The target is the HTH-type transcriptional repressor YtrA.

Target sequence: MIQIDPRSSTPIYEQIIQQMKELCLKGIMKPGDKLPSVRELATIIIANPNTVSKAYKELEREGIIETLRGRGTYISENAKTTLVEGKMTMIKEQLKQLIIDAHYAGVELEKLHEWIKEISADVKGGKKND

Starting antibody Fv, numbered sequentially along each chain: VH: QVQLQESGPGLVKPSETLSLTCTVSGFSVSFNDWHWVRQAPGKGLEWLGVIGAGGSTNYNTPFTSRLTISVDTSKNQFSLKLSSVTAADTAVYYCARERYGGQLHWGQGTLVTVSS VL: EIVLTQSPDFQSVTPKEKVTITCRASQSIDNDLHWYQQKPDQSPKLLIKHASTLASGIPSRFSGSGSGTDFTLTINSLEAEDAATYYCQQLENGLITFGQGTKLEIK

Modelled complex:
């Protein structure tokens, strides 16, 4: 489920966060699914419990997981909606930067629309899984 | 969709060990809390125990001396062993997956009869 | 060590009537009380989660209310298919308890 790469430039707690988000986006982890405790996950992935705790606190602040006293930690009902909205925001920011770069390069908006249409057709015609 | 399927012998002799397996599909058995519950004929539901991620267990008090719950990650299964059975252990046995707030997602159940 | 006590143990009811089943917890469990319906020879089926949230695919004639120690399951217009045994359930500190069950029969 979660595998830590200690050679990555990404901190271990961030790797946990990103992999948990990906499991939710892929539908592998769904709203109401129970997560391992901090200690259980730390044992499974061979990591410091404090690192796992930091990752869980961040996921909880973002509304991806929810801890119920005396019951455990779970995927939040709104996790997928929150993650999809965040991804949409990221896509919009990337598009903004692309438009700025295109304007600097002398590419007009009509040309960008042509490229979007062409690229969209290529993606639909060439790939099932995007 | 996560699916739970109980399997094992339907008949067990008194004083022997009752052994059941729950096969989990659609989710990793190593990543959740998994329960066993039973129901004697005409009776209510009785919680037996739980095995969590990392293999930790908690058993209902009357069963602590006779009950073992274990996990086999290579087969994606968790199992129940109940030793020294008597006719009082005749029941439908359910495996269940714990969900948000402690709600349960149930398997189909399997009848185990303890008889000579 | 939370005990759940249901009332009544048994009820015989006429179709289309309103049915009320109660579950009382020996100490507060906030809203983490779940209701199950069990028909003969079937596994329990989730009806209500977290005291009042209807489970997916459950008819709107079922409803739940309560928090703390006193909880109620209501069937507003009983149908013949609702003849079953109903259980409440909670989990605290990894320990599960069930109510003793309420059997509904159709007159």
């Amino acid at each position: 489920m979660i595998q830590i790469d200690p050679r990555s430039s990404t901190p271990i707690y961030e790797q946990i966060i990103q992999q948990m988000k990906e499991l939710c986006l892929k539908g592998i982890m769904k709203p109401g699914d129970k997560l391992p405790s901090v200690r259980e996950l730390a044992t499974i992935i061979i990591a410091n419990p404090n690192t796992v705790s930091k990752a869980y606190k961040e996921l909880e602040r973002e509304g991806i997981i929810e801890t119920l006293r005396g019951r455990g930690t779970y995927i939040s009902e709104n996790a997928k909606t929150t993650l999809v909205e965040g991804k949409m925001t990221m896509i919009k920011e990337q598009l903004k930067q692309l438009i700025i770069d295109a304007h600097y390069a002398g590419v007009e908006l009509e040309k960008l629309h042509e490229w979007i249409k062409e690229i969209s057709a290529d993606v639909k015609g060439g790939k099932k899984n995007d | 969709q996560v699916q739970l399927q109980e399997s094992g012998p339907g008949l067990v002799k008194p004083s022997e060990t009752l052994s059941l397996t729950c096969t989990v599909s659609g989710f990793s058995v190593s990543f959740n809390d998994w329960h066993w519950v039973r129901q004697a004929p005409g009776k209510g539901l009785e919680w037996l125990g739980v095995i969590g991620a990392g293999g930790s267990t908690n058993y209902n008090t009357p069963f602590t001396s006779r009950l073992t719950i274990s996990v086999d990650t290579s087969k994606n299964q968790f199992s129940l062993k109940l030793s020294s059975v008597t006719a009082a252990d005749t029941a439908v046995y359910y495996c269940a997956r714990e969900r948000y707030g402690g709600q349960l997602h149930w398997g189909q159940g399997t009848l185990v009869t303890v008889s000579s | 060590e939370i005990v759940l006590t249901q009332s009544p143990d048994f009820q015989s009811v006429t179709p289309k009537e309103k049915v009320t089943i109660t579950c009382r917890a020996s100490q507060s469990i906030d809203n983490d009380l779940h209701w199950y319906q069990q028909k003969p020879d079937q596994s329990p089926k989730l009806l209500i989660k977290h005291a009042s949230t209807l489970a997916s695919g459950i008819p709107s004639r079922f409803s739940g209310s309560g928090s703390g120690t006193d909880f109620t399951l209501t069937i507003n217009s009983l149908e013949a298919e609702d003849a079953a045994t109903y259980y409440c359930q909670q989990l605290e500190n990894g320990l599960i308890t069930f109510g003793q069950g309420t059997k509904l029969e159709i007159k």

All structures and binding effects here are computed rather than measured, so they may be mistaken.

## Round 1: light I29V

Light I29V is predicted to weaken binding, so the starting Fv remains the working design. Ile29 in CDR-L1 only grazes target Arg71, and the valine variant has no reliable pose. So marginal a contact hardly explains the loss, though isoleucine may help support the loop.

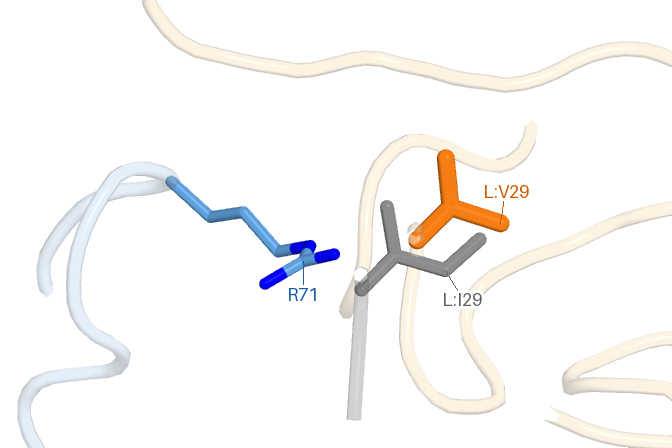
Light I29V near target Arg71, with the old side chain gray, the new one orange and the target blue. Only one of the repeated predictions is pictured each time, with dashes for its possible hydrogen bonds; the text counts only contacts that most of the models share.

## Round 2: heavy N32Y and D33K

The calculation disfavors heavy N32Y with D33K, and both are dropped. In CDR-H1, Asn32 brushes target Lys34, while Asp33 forms a salt bridge with it. The variant cannot be placed confidently, but a lysine facing target Lys34 would plausibly be repelled.

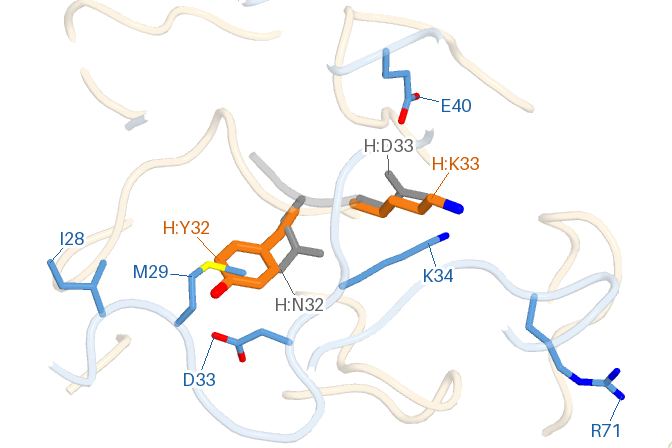
Heavy N32Y and D33K laid onto the earlier pose, near target Asp33, Lys34 and Glu40.

## Round 3: heavy F31Y and G52A

Heavy F31Y with G52A leaves predicted binding about the same, and neither is kept. Heavy Phe31 packs against target Met1, Ile2, Met29 and Pro36. Tyrosine trades Met29 for Leu41 and Ile44 and hydrogen-bonds to the Ile2 backbone. In CDR-H2, position 52 still only skims target Glu40, and heavy Ser56 loses its hydrogen bond to that glutamate. Gains and losses may cancel.

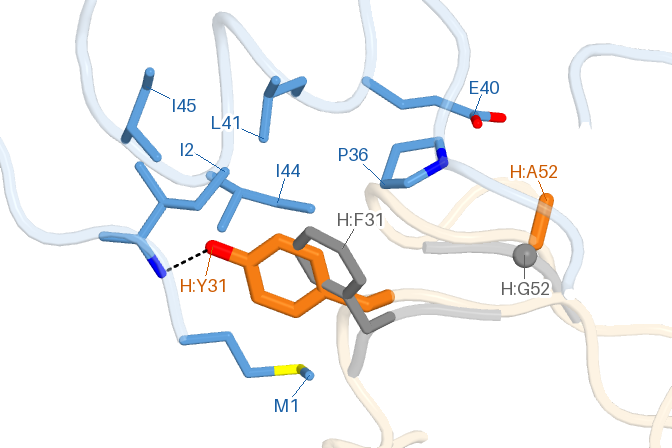
Heavy F31Y and G52A with target Met1, Ile2, Pro36, Glu40, Leu41 and Ile44.

## Round 4: heavy F31W and light N31K

With heavy F31W and light N31K, the Fv is far more likely to bind, by the model, and both join the working design. Heavy Trp31 keeps phenylalanine's partners and adds target Met20, Leu23, Leu35 and Leu41, although the bond from heavy Ser56 to target Glu40 goes. Light position 31 has no steady contact before or after. The larger ring filling a hydrophobic pocket is the likeliest explanation, but neither edit is tested alone.

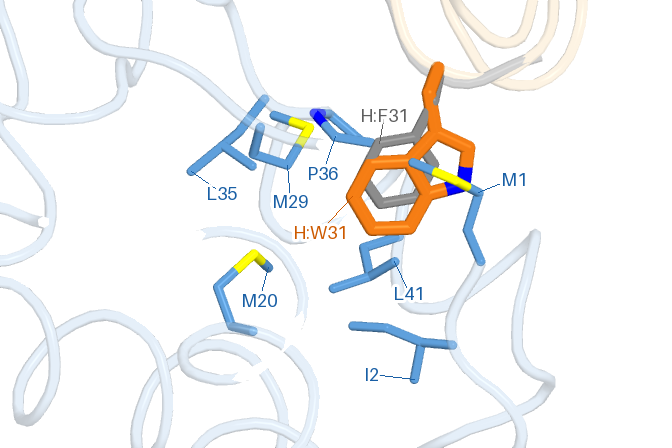
Heavy F31W among target Met1, Ile2, Met20, Met29, Leu35, Pro36 and Leu41.

## Round 5: heavy F27S and R99E

Heavy F27S plus R99E is predicted to impair binding severely and is discarded. Heavy Phe27 rests on target Met29, while Arg99 in CDR-H3 pairs with target Asp33 and hydrogen-bonds to the target Pro31 backbone. No dependable pose emerges. Removing the ring or putting an acid opposite an acid could each be responsible.

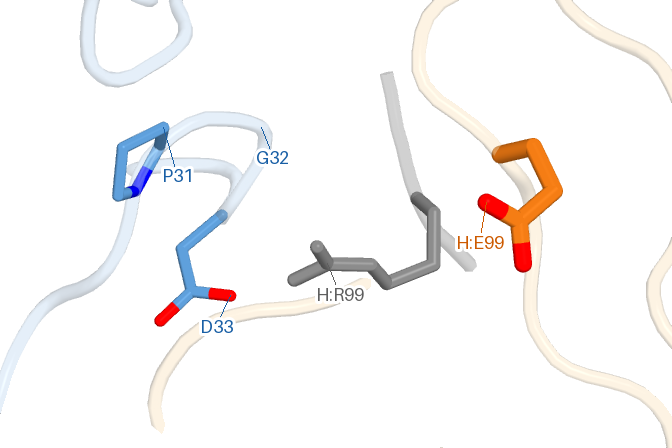
Heavy R99E beside target Pro31, Gly32 and Asp33.

## Round 6: heavy R97K

The calculation is essentially indifferent to heavy R97K, so arginine stays. Lysine preserves this CDR-H3 salt bridge to target Asp33, suggesting that either positive side chain serves. Nearby, heavy Arg99 stops packing against target Gly32, and heavy Gly101 loses its backbone hydrogen bond to target Tyr74, at little apparent cost.

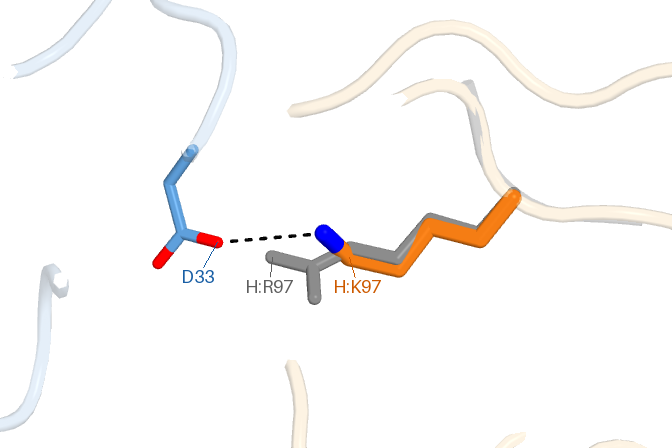
Heavy R97K beside target Asp33.

## Round 7: light L91E

Light L91E is strongly disfavored by the calculation and is set aside. Leu91 in CDR-L3 hydrogen-bonds to target Arg71 through its backbone, and the variant's placement is uncertain. Glutamate could in principle make the same bond, so the contacts leave this unexplained. Perhaps the site needs leucine's shape and nonpolar character.

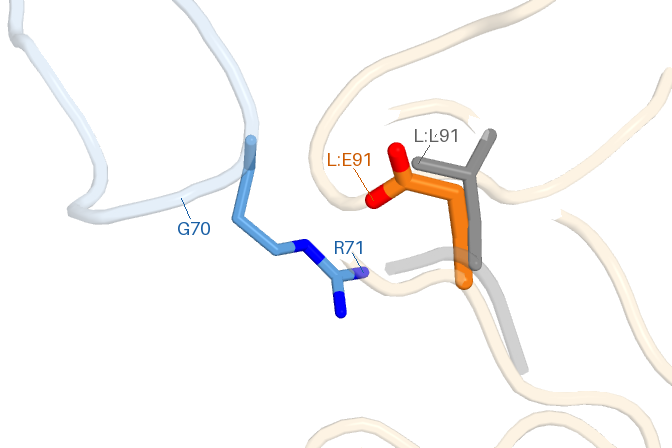
Light L91E beside target Gly70 and Arg71.

## Round 8: heavy D33S

Heavy D33S is predicted to strengthen binding and enters the working design. The aspartate forms a salt bridge with target Lys34 but also sits close to target Glu40. Serine still packs against Lys34 and hydrogen-bonds to it instead. Relief from the neighboring negative charge probably outweighs the lost ion pair.

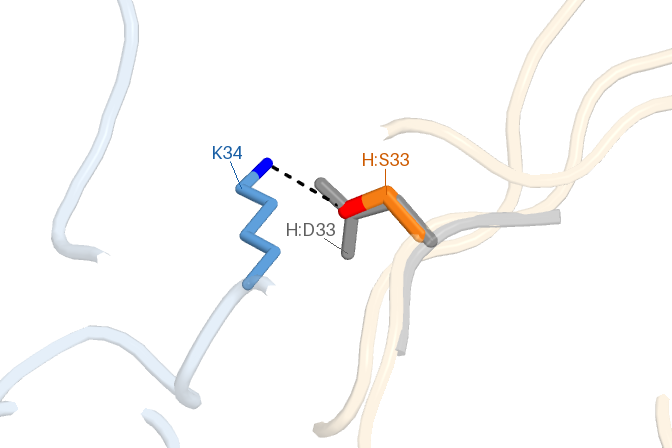
Heavy D33S beside target Lys34.

## Round 9: heavy G101D

Heavy G101D makes the Fv much less likely to bind, by the model, so glycine remains. The backbone hydrogen bond at this CDR-H3 position switches from target Tyr74 to Arg71, and heavy Arg99 no longer packs against target Asp33. These shifts seem small for such a penalty, and the loop may depend on glycine's flexibility.

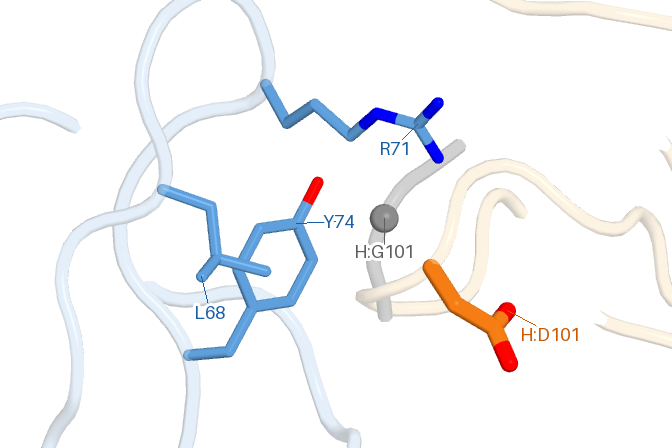
Heavy G101D with target Leu68, Arg71 and Tyr74.

## Round 10: heavy A53R and Y100K

Together, heavy A53R and Y100K are predicted to weaken binding sharply, and neither is retained. Heavy Ala53 lies against target Pro36 and Glu40. Heavy Tyr100 packs against target Gly32, Glu66, Leu68 and Tyr74, hydrogen-bonding to Glu66 and, backbone to backbone, to Gly32. Without a trustworthy new pose, crowding at 53 and loss of the ring at 100 are both possible causes.

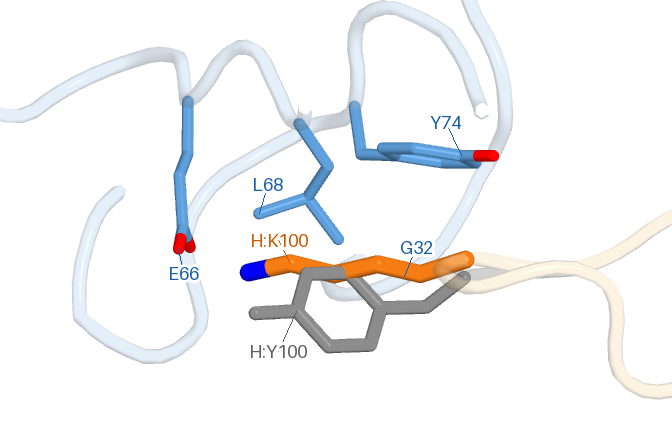
Heavy Y100K laid onto the earlier pose, with target Gly32, Glu66, Leu68 and Tyr74.

## Round 11: heavy W31F and N32F

The calculation strongly disfavors heavy W31F with N32F, leaving the working design unchanged. Heavy Trp31 reaches into the target's hydrophobic pocket, whereas heavy Asn32 hardly meets target Lys34. The variant has no clear pose. Shrinking the ring plausibly undoes the gain of round 4, although bulk at 32 may also hurt.

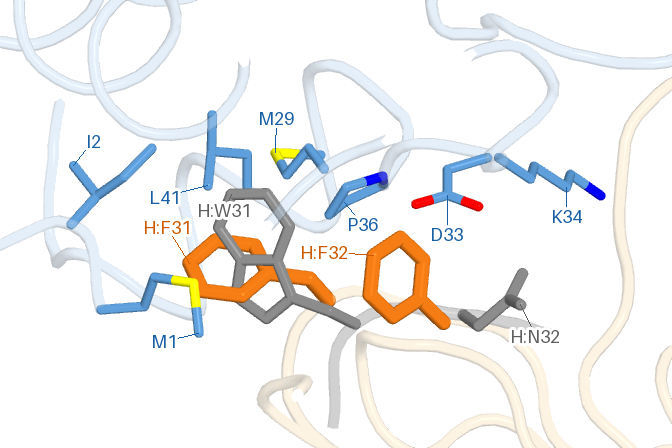
Heavy W31F and N32F with target Met1, Ile2, Met29, Lys34, Pro36 and Leu41.

## Round 12: heavy N32L and light L91F

Combining heavy N32L with light L91F is predicted to impair binding greatly, so both are rejected. Heavy Asn32 has only its glancing contact with target Lys34, while light Leu91 packs against target Arg71 and bonds to it through the backbone. The new contacts cannot be assigned reliably. Phenylalanine may fit poorly beside Arg71, or the asparagine may help shape CDR-H1.

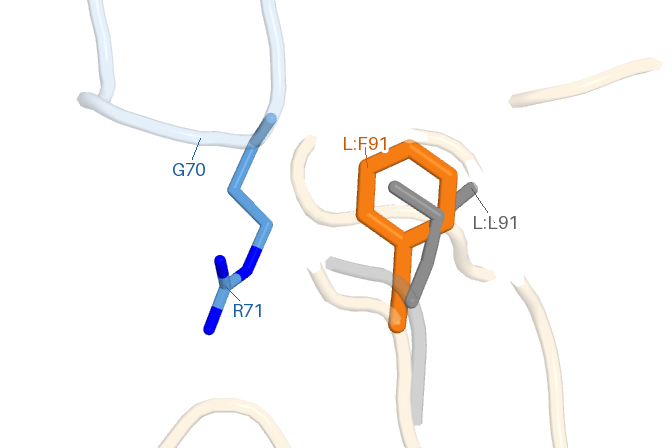
Light L91F laid onto the earlier pose, beside target Gly70 and Arg71.

## Round 13: light D32Q and N93L

Predicted binding holds roughly steady with light D32Q and N93L, which are not carried forward. Gln32 in CDR-L1 gives up aspartate's salt bridge to target Arg71 but still packs there, so the charge looks dispensable. Leu93 in CDR-L3 keeps the hydrogen bond to target Gly70, which involves only backbone atoms.

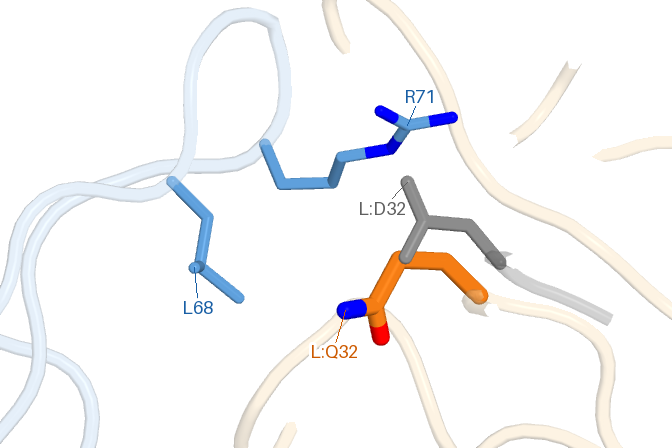
Light D32Q with target Leu68 and Arg71.

## Round 14: heavy G52Y and A53H

After heavy G52Y and A53H, the Fv is far less likely to bind, by the model, and the pair is dropped. Heavy Tyr52 merely brushes target Lys34 and Glu40. Heavy His53 keeps alanine's partners, adds packing against target Lys34 and Leu35, and hydrogen-bonds to Glu40 and the Lys34 backbone. However, heavy Trp31 loses target Met20, so extra bulk in CDR-H2 may unsettle the tryptophan's fit.

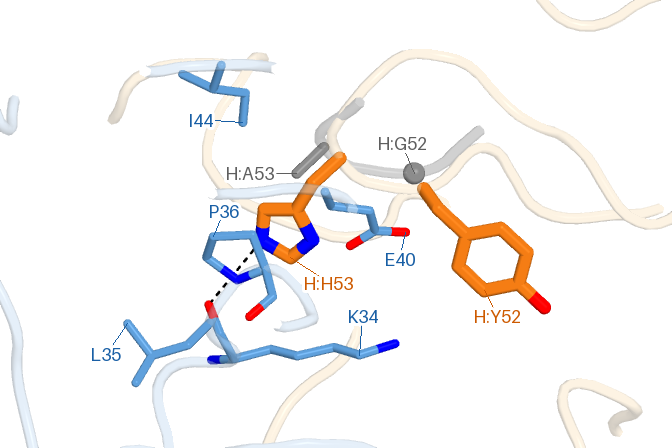
Heavy G52Y and A53H with target Lys34, Leu35, Pro36 and Glu40.

## Round 15: light D32Y and L95R

Light D32Y with L95R is predicted to improve binding, and the working design takes both. Light Tyr32 forfeits the salt bridge but packs against target Leu68 as well as Arg71. Heavy Gly101 loses its backbone bond to target Tyr74. Light position 95 makes no lasting target contact either way, so the ring's broader packing is the likelier cause, though the edits are not separated.

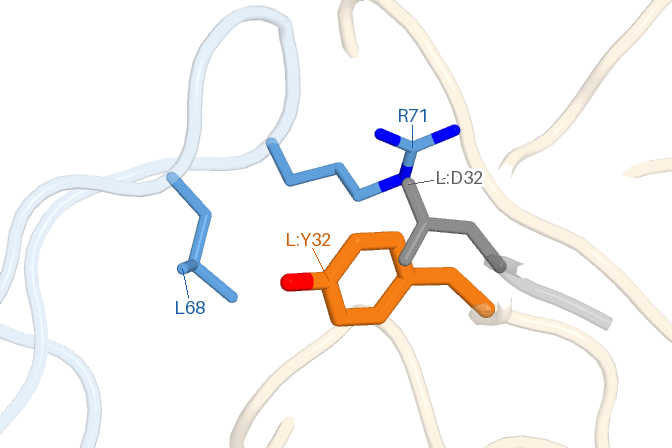
Light D32Y with target Leu68 and Arg71.

## Round 16: heavy A53R and G101W

Heavy A53R with G101W is predicted to weaken binding drastically and is not adopted. Heavy Ala53 sits against target Pro36 and Glu40, and heavy Gly101 skims target Leu68, Arg71 and Tyr74. No convincing pose is found for the variant. Large side chains may not fit at either site, consistent with rounds 9, 10 and 14.

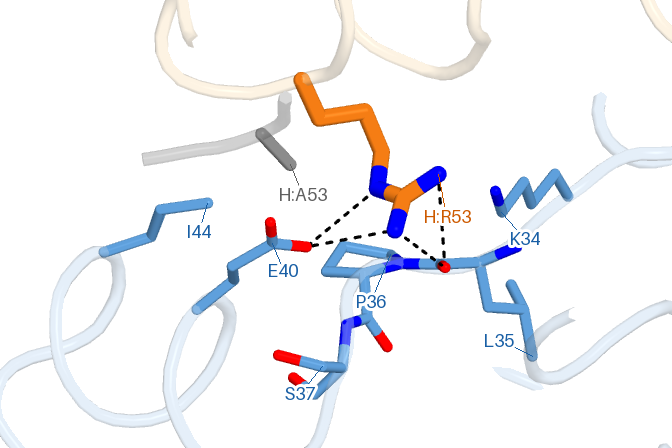
Heavy A53R near target Lys34, Pro36, Ser37 and Glu40.

## Round 17: light D30E and G94L

Light D30E and G94L make no appreciable difference to predicted binding and are left out. Before and after, light position 30 only grazes target Arg71, as light position 94 does target Gly70. Both appear peripheral enough to tolerate these swaps.

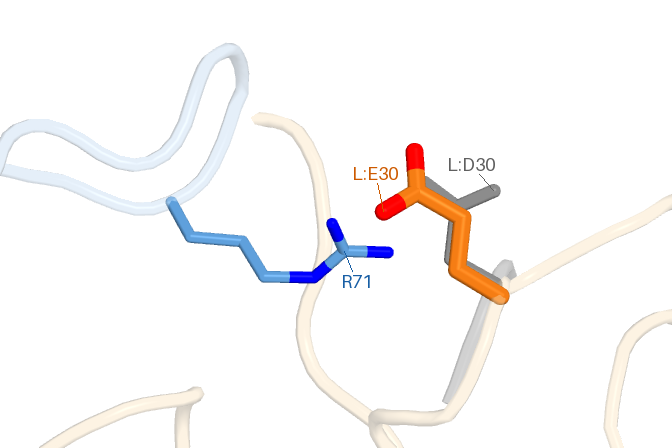
Light D30E near target Arg71.

## The resulting design

The best design overall is the one from round 15, carrying heavy F31W and D33S with light N31K, D32Y and L95R. By the model, it is far more likely to bind than the starting Fv, and its interface is predicted with confidence.

Final sequence: VH: QVQLQESGPGLVKPSETLSLTCTVSGFSVSWNSWHWVRQAPGKGLEWLGVIGAGGSTNYNTPFTSRLTISVDTSKNQFSLKLSSVTAADTAVYYCARERYGGQLHWGQGTLVTVSS VL: EIVLTQSPDFQSVTPKEKVTITCRASQSIDKYLHWYQQKPDQSPKLLIKHASTLASGIPSRFSGSGSGTDFTLTINSLEAEDAATYYCQQLENGRITFGQGTKLEIK

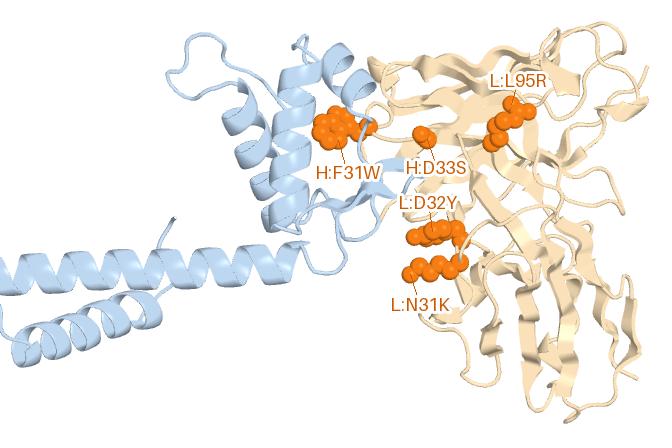
The final complex, with the target pale blue, the binder pale orange and side chains that differ from the start as orange spheres.

## What YtrA wants from a binder

The predictions favor tryptophan at heavy 31, in the pocket lined by target Met1, Ile2, Met20, Met29, Leu35, Pro36 and Leu41, with heavy Phe27 alongside. At heavy 33 they prefer a small, neutral hydrogen-bonding residue that engages target Lys34 without repelling Glu40.

In CDR-H3, the favored design matches charges, with positive residues at 97 and 99 facing target Asp33 and heavy Glu98 facing target Lys34. Tyrosines at heavy 100 and light 32 cover the surface around target Leu68, while light Leu91 and the backbone of light 93 hold target Arg71 and Gly70.

The calculations argue against valine at light 29 and acids at light 91 or heavy 101. On evidence from paired edits only, they also discourage charge reversals at heavy 33 or 99, bulk at heavy 52, 53 or 101, and replacing heavy Asn32 or Tyr100.